Interviewer: The target is a bacterial MPN domain-containing protein: MRGRMQEHFFALLLDGRHALRGERLVSVGTLGQSLVHPREVFGPAVRESAAAVIVAHNHPSGDPTPSPQDVEVTRRLLEVSHVVGIPLLDHVVTSDDAWVSMRERVPGLEFGGAT

The starting binder is a nanobody, numbered sequentially along its chain: QVQLVESGGGLVQAGGSLRLSCAASGRTDRLLTIGWFRQAPGKEREIVGAINIKIGTTYYADSVRGRVTISRDYAQNTVYLQMNSLKPEDTAVYYCAATARFPFRYENAEGEFDYWGQGTQVTVSS

Co-folded model of the target and the binder:
């Protein structure tokens, strides 16, 4: 994965025991609000009867610190998760050598599921 | 069904290195987390570290942090535990374990793991 210039955004669809039901590539390219639409995460989650979702994306720069755009995208996903009743459990930002859990590191995001 | 087979254990001198392998077979497409555990004589089984095989994130227990690395070979469906700077205190039976779940807390995560290997002995002599 080293040498990739683009961000890849994934959704992991989980069942009631938080076991993996499926994974979906949601977006490739720079992550703005228009590139990661909640329907691309929660559409499949509803169709697959997922009980919960985790999302993840990489930073090609090597710095997994969440950007302001990452936070805003996550806030939008959390709003939709509450409406559809499918908890978003975490947003994990990765790089080749490191990762950050937004659930753990970004105050003010109200992730669902077990604490 | 998922089957896990550990290999690579043995006798090593203090300060040496070993690489353990965990080969997974069967219905592995839904696995999310593979963990390494160890049990020393007279002690409870404890986590060494874990890898989320879909996202690539890793966890390491404090007792081994900086001395171990977990990695994955996607082509062979195998997870490795590289252990360096081994101490006599690292002597234990090492187990590979797997789950389809996402453990949020690894310190007490043994109950989250549904599939277990039979273990491989690592002995570190002084």
């Amino acid at each position: 994965m080293r040498g990739r210039m683009q961000e890849h955004f994934f959704a992991l669809l989980l069942d009631g025991r938080h076991a993996l039901r499926g994974e979906r590539l949601v977006s490739v390219g720079t992550l703005g609000q228009s590139l990661v639409h909640p329907r691309e995460v929660f559409g499949p989650a509803v169709r697959e009867s997922a009980a919960a979702v985790i999302v993840a994306h990489n930073h090609p720069s090597g710095d997994p610190t969440p950007s302001p755009q990452d936070v805003e995208v996550t806030r939008r996903l959390l709003e939709v998760s509450h409406v559809v009743g499918i908890p978003l459990l975490d947003h994990v930002v990765t790089s080749d050598d490191a990762w950050v859990s937004m659930r753990e590191r970004v105050p003010g995001l109200e992730f669902g599921g077990a604490t | 069904q998922v089957q896990l087979v550990e290999s690579g254990g043995g006798l090593v001198q203090a300060g040496g290195s070993l690489r353990l392998s965990c080969a997974a077979s069967g219905r592995t497409d839904r696995l999310l987390t593979i963990g390494w555990f160890r049990q020393a004589p007279g002690k409870e089984r404890e986590i060494v570290g874990a890898i989320n095989i879909k996202i690539g994130t890793t966890y390491y227990a404090d007792s081994v942090r900086g001395r171990v690395t977990i990695s994955r070979d996607y082509a062979q469906n195998t997870v490795y535990l590289q252990m360096n700077s081994l101490k006599p205190e690292d002597t234990a039976v090492y187990y590979c374990a797997a789950t389809a779940r996402f453990p949020f807390r690894y310190e007490n995560a043994e109950g989250e793991f549904d599939y277990w290997g039979q273990g491989t002995q690592v002995t570190v002599s002084s």

Where do they meet?

Designer: On a largely hydrophobic patch of target strands, including L12, I54, A56 and W99, and the neighboring loop from R17 to L20. All three of the binder's CDR loops take part. Every structure and binding outcome here is computed, not measured.

Interviewer: Each step edits the incumbent, the best design so far. Binder L32, in CDR1, only grazes target L12. Is L32->N predicted to help or hurt?

Designer: It hurts, and the variant cannot be placed reliably on the target. A polar amide probably suits these hydrophobic surroundings poorly.

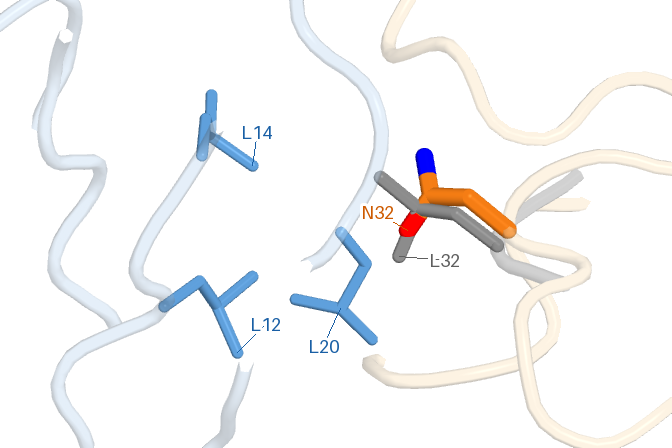
L32->N near target L12, L14 and L20, with the old side chain gray, the new one orange and target residues blue. The close-ups each come from a single predicted structure, whose polar contacts are dashed; the discussion ignores those that don't recur across predictions.

Interviewer: Binder R30 lies against target R21, and F102, in CDR3, against target I54. Will the target be bound less tightly after R30->L and F102->Y together?

Designer: No, more tightly, by prediction, so both enter the incumbent. L30 rests on target L20, while Y102 keeps the I54 contact and adds a backbone-to-backbone hydrogen bond with target H18. Trading adjacent positive charges for a leucine pair may help, but neither edit can take the credit alone.

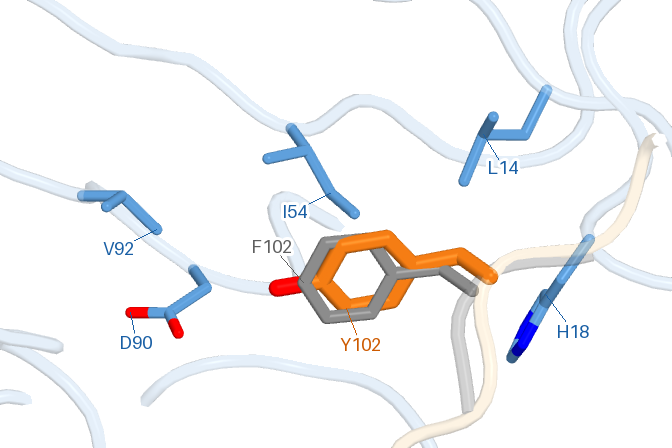
F102->Y with target L14, H18, I54, D90 and V92.

Interviewer: Binder L32 now sits against target L20. Is the expected effect of L32->I on affinity positive, negative, or null?

Designer: Strongly negative, with no dependable pose. Isoleucine is just as hydrophobic but branches nearer the backbone, so shape probably matters here.

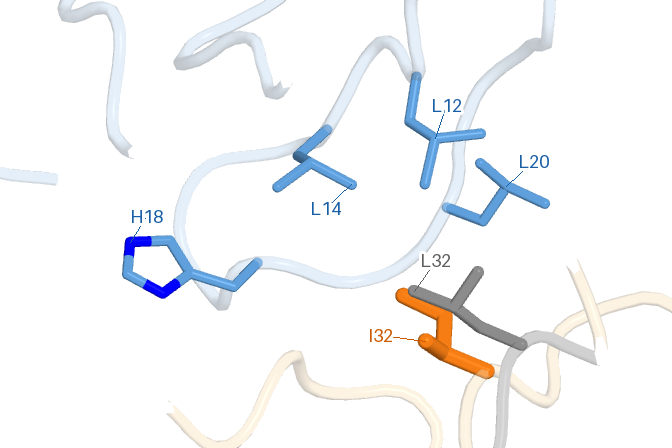
L32->I with target L12, L14, H18 and L20.

Interviewer: I only have budget for variants that improve binding. Binder R101 touches target A19, close to the like charge of R17, and Y102 contacts H18 and I54. Does R101->P with Y102->F qualify?

Designer: It doesn't; predicted binding goes down, and the pose is uncertain. Proline could distort the backbone beside the H18 bond, or tyrosine's hydroxyl could be missed. This step cannot separate the two.

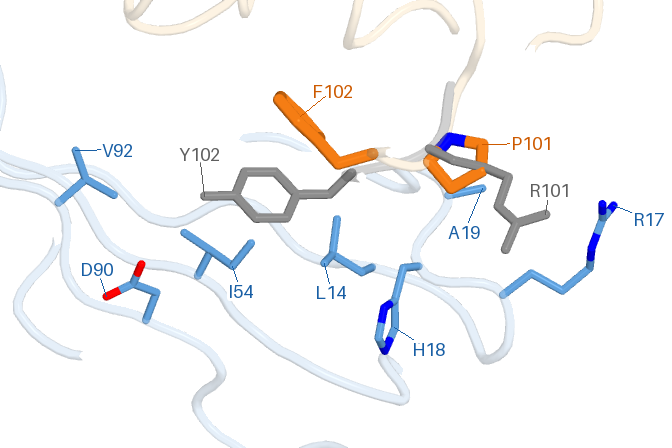
R101->P and Y102->F, laid onto the earlier design's pose, with target L14, R17, H18, A19, I54, D90 and V92.

Interviewer: Binder L30 leans on target L20. Does L30->V help or hurt?

Designer: It is predicted to hurt, and no clear pose emerges. Valine is shorter and branches earlier, so it may meet L20 less well.

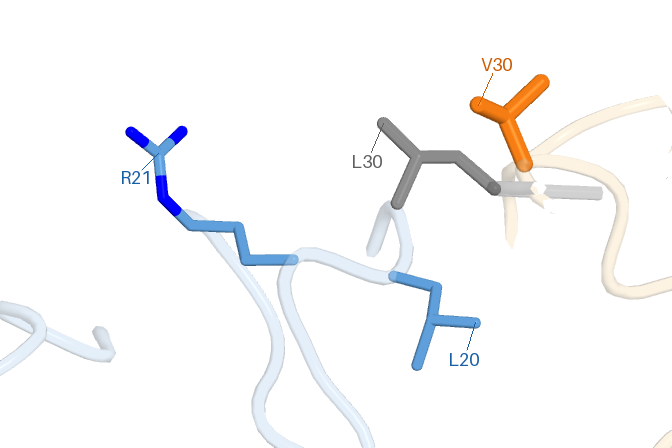
L30->V beside target L20 and R21.

Interviewer: Binder I55, in CDR2, nestles among target F10, L12, A56 and V92, while R101 still touches A19 near R17. Will the target be bound less tightly after I55->Y and R101->H?

Designer: Yes, much less tightly in the prediction, with no trustworthy placement. Tyrosine may be too bulky for the space isoleucine fills, though the histidine could also be responsible.

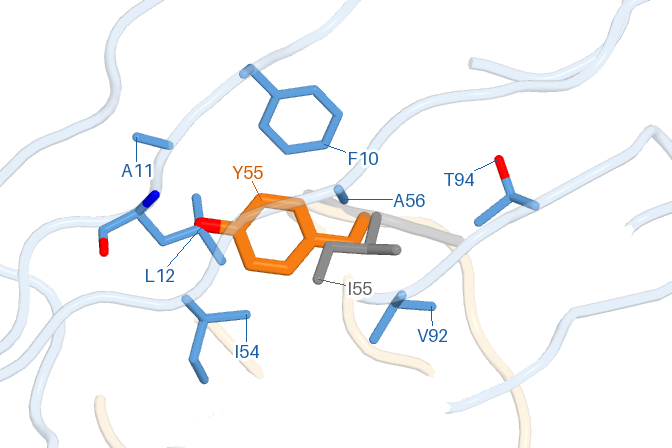
I55->Y, laid onto the earlier design's pose, with target F10, A11, L12, I54, A56, V92 and T94.

Interviewer: Back to binder L30 and its contact with target L20. Is the computed effect of L30->I positive, negative, or null?

Designer: Negative by a wide margin, and the pose is unresolved. Isoleucine matches leucine's size but shares valine's early branch, which suggests shape counts for more than volume.

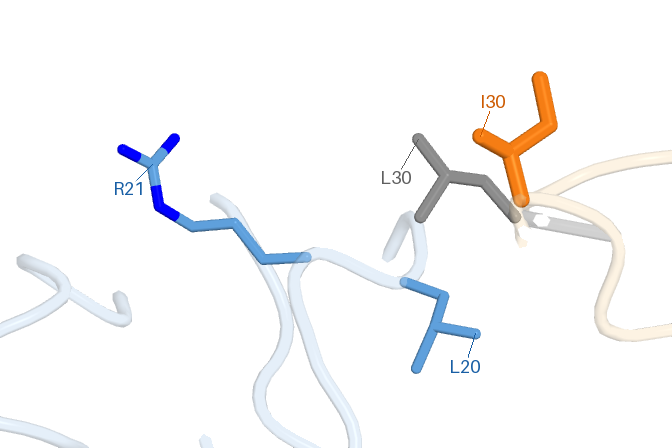
L30->I beside target L20 and R21.

Interviewer: At the same contact with target L20, does L30->Y qualify for my budget?

Designer: It doesn't; expected binding falls, without a reliable pose. Tyrosine has no early branch, so branching is not the whole story. Its long, flat ring may simply fit L20 less well.

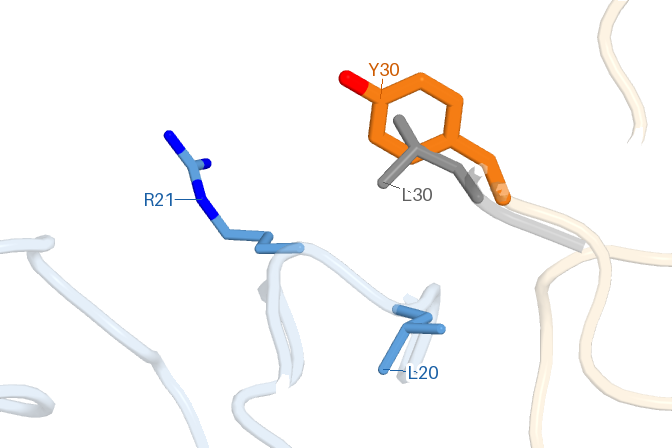
L30->Y beside target L20 and R21.

Interviewer: Binder F104, in CDR3, touches target H18 and L89. Does F104->R help or hurt?

Designer: It helps in the prediction and joins the incumbent. R104 keeps H18 but loses L89, so the contacts don't explain the gain. Perhaps this spot is exposed enough to prefer a flexible, charged side chain.

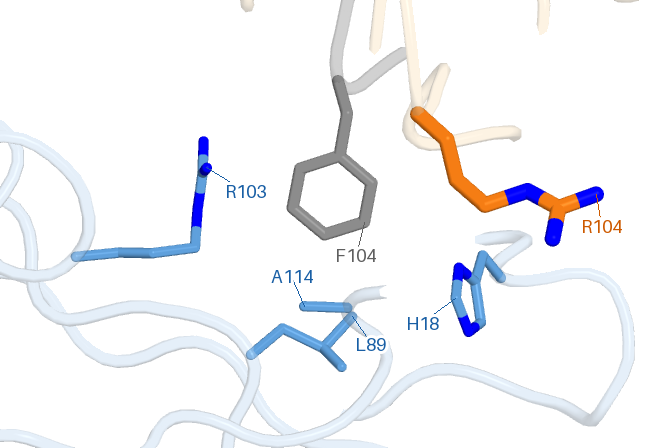
F104->R with target H18, L89, R103 and A114.

Interviewer: In this new incumbent, binder L30 still meets target L20. Will the target be bound less tightly after L30->Y here?

Designer: Yes, less tightly, as modelled. This time there is a pose to read, and Y30 only brushes L20, supporting the idea that the ring cannot reproduce leucine's fit.

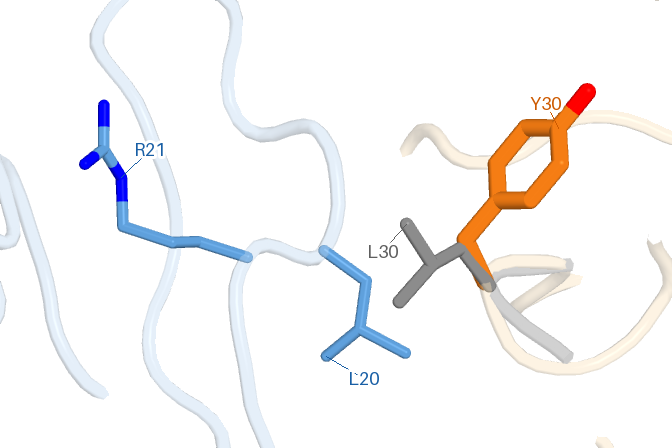
L30->Y in the R104 design, beside target L20 and R21.

Interviewer: Binder T57, in CDR2, rests against target V92 and W99. Is the effect of T57->P positive, negative, or null?

Designer: Sharply negative for predicted affinity, with no convincing pose. Proline restricts the backbone and removes its amide hydrogen, which may deform the stretch that presents both I55 and T57.

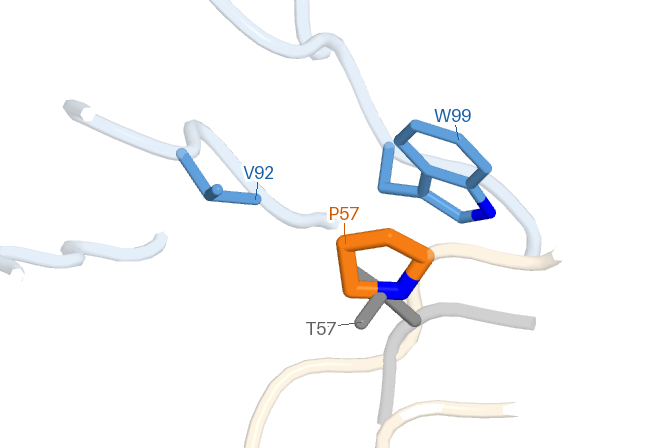
T57->P with target V92 and W99.

Interviewer: Binder A100, in CDR3, forms a backbone-to-backbone hydrogen bond with target L20. Does A100->S earn a place in my budget?

Designer: It qualifies; predicted binding goes up, and the incumbent takes S100. The same bond persists and no new contact accounts for the gain. The small hydroxyl might steady the loop, but that is conjecture.

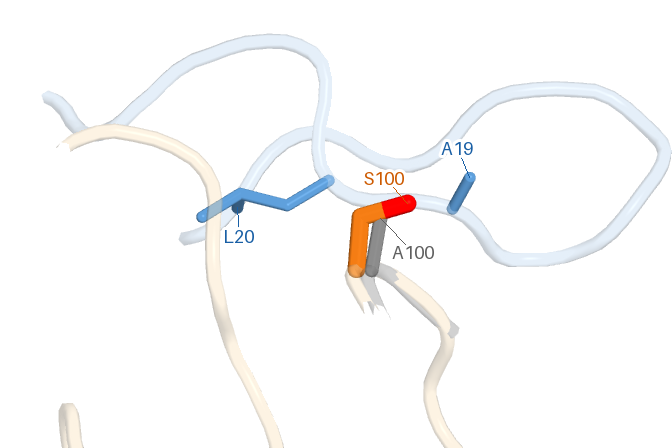
A100->S beside target A19 and L20.

Interviewer: Binder R105 has no lasting contact with the target. Is R105->N expected to help or hurt?

Designer: Neither; the result is about level, so the incumbent keeps R105. Asparagine also stays clear of the target, which probably explains why losing the charge matters so little.

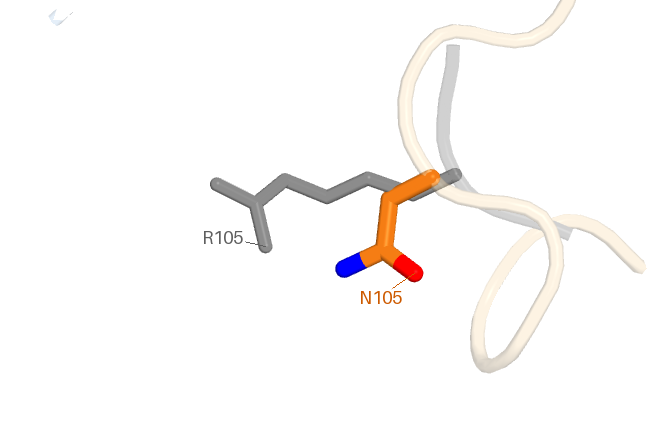
R105->N, with no target residue close enough to draw.

Interviewer: Binder L32 remains against target L20. Will the target be bound less tightly after L32->S?

Designer: Yes, far less tightly by prediction, and the placement is uncertain. Serine gives up most of the hydrophobic surface. Taken with asparagine and isoleucine, it suggests this position needs both leucine's greasiness and its shape.

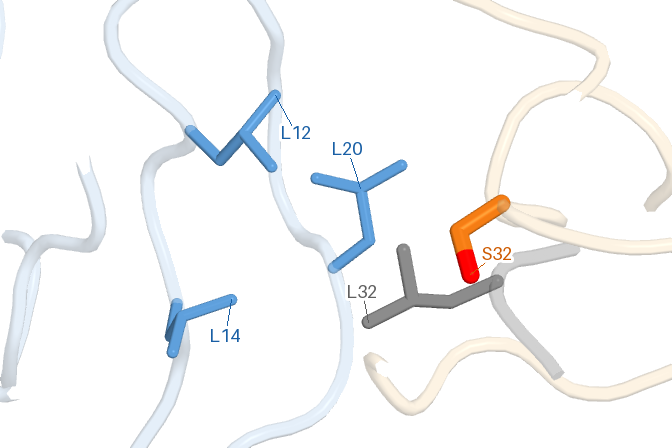
L32->S with target L12, L14 and L20.

Interviewer: Binder P103, in CDR3, makes no persistent target contact. Is the predicted effect of P103->L positive, negative, or null?

Designer: Positive, and this becomes the incumbent. L103 makes no lasting contact either, but its neighbor R104 now lies against target R103. Removing proline may let the loop settle differently. The two arginines carry like charges, so that contact alone is an incomplete explanation.

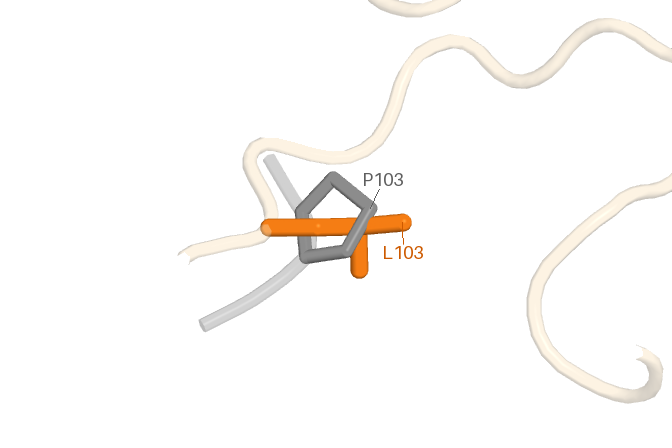
P103->L, with no target residue close enough to draw.

Interviewer: Which design comes out best overall?

Designer: That one, carrying R30->L, A100->S, F102->Y, P103->L and F104->R. It is predicted to bind far better than the start, with a confidently modelled interface: QVQLVESGGGLVQAGGSLRLSCAASGRTDLLLTIGWFRQAPGKEREIVGAINIKIGTTYYADSVRGRVTISRDYAQNTVYLQMNSLKPEDTAVYYCAATSRYLRRYENAEGEFDYWGQGTQVTVSS

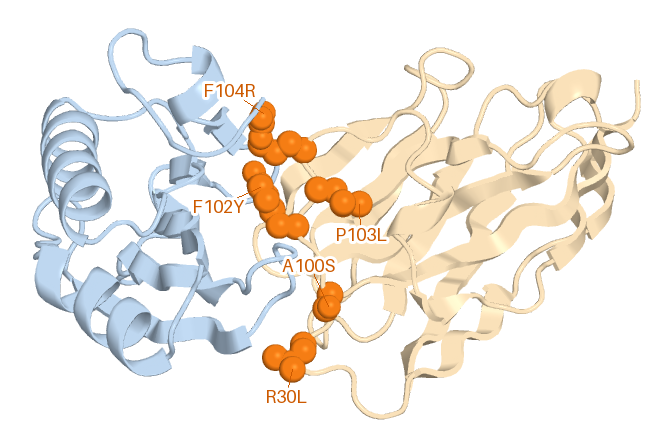
The whole final complex, with the target pale blue, the binder pale orange and side chains that differ from the start as orange spheres.

Interviewer: So what does this target want from a binder?

Designer: The predictions favor hydrophobic side chains of the right shape. Binder L30 and L32 both meet target L20, and even close substitutes fare worse. In CDR2, I55 covers target L12, A56 and V92, and T57 meets V92 and W99. Binder K54, never edited, touches L12 and L20 and forms a salt bridge with target E23.

CDR3 holds the target's loop through its backbone, with S100 bonded to L20 and Y102 to H18. The Y102 ring also covers target L14, I54 and L89, while R101 hydrogen-bonds to the backbone of target R17. Further along, the predictions prefer leucine to proline at binder 103 and arginine to phenylalanine at 104, where it reaches target R103 and T115. Binder 105 accepts arginine or asparagine.

They disfavor polar residues at binder 32, isoleucine at 30 or 32, valine or tyrosine at 30, and proline at 57. Tyrosine at 55 and proline or histidine at 101 deserve caution too, though each appears only alongside another edit.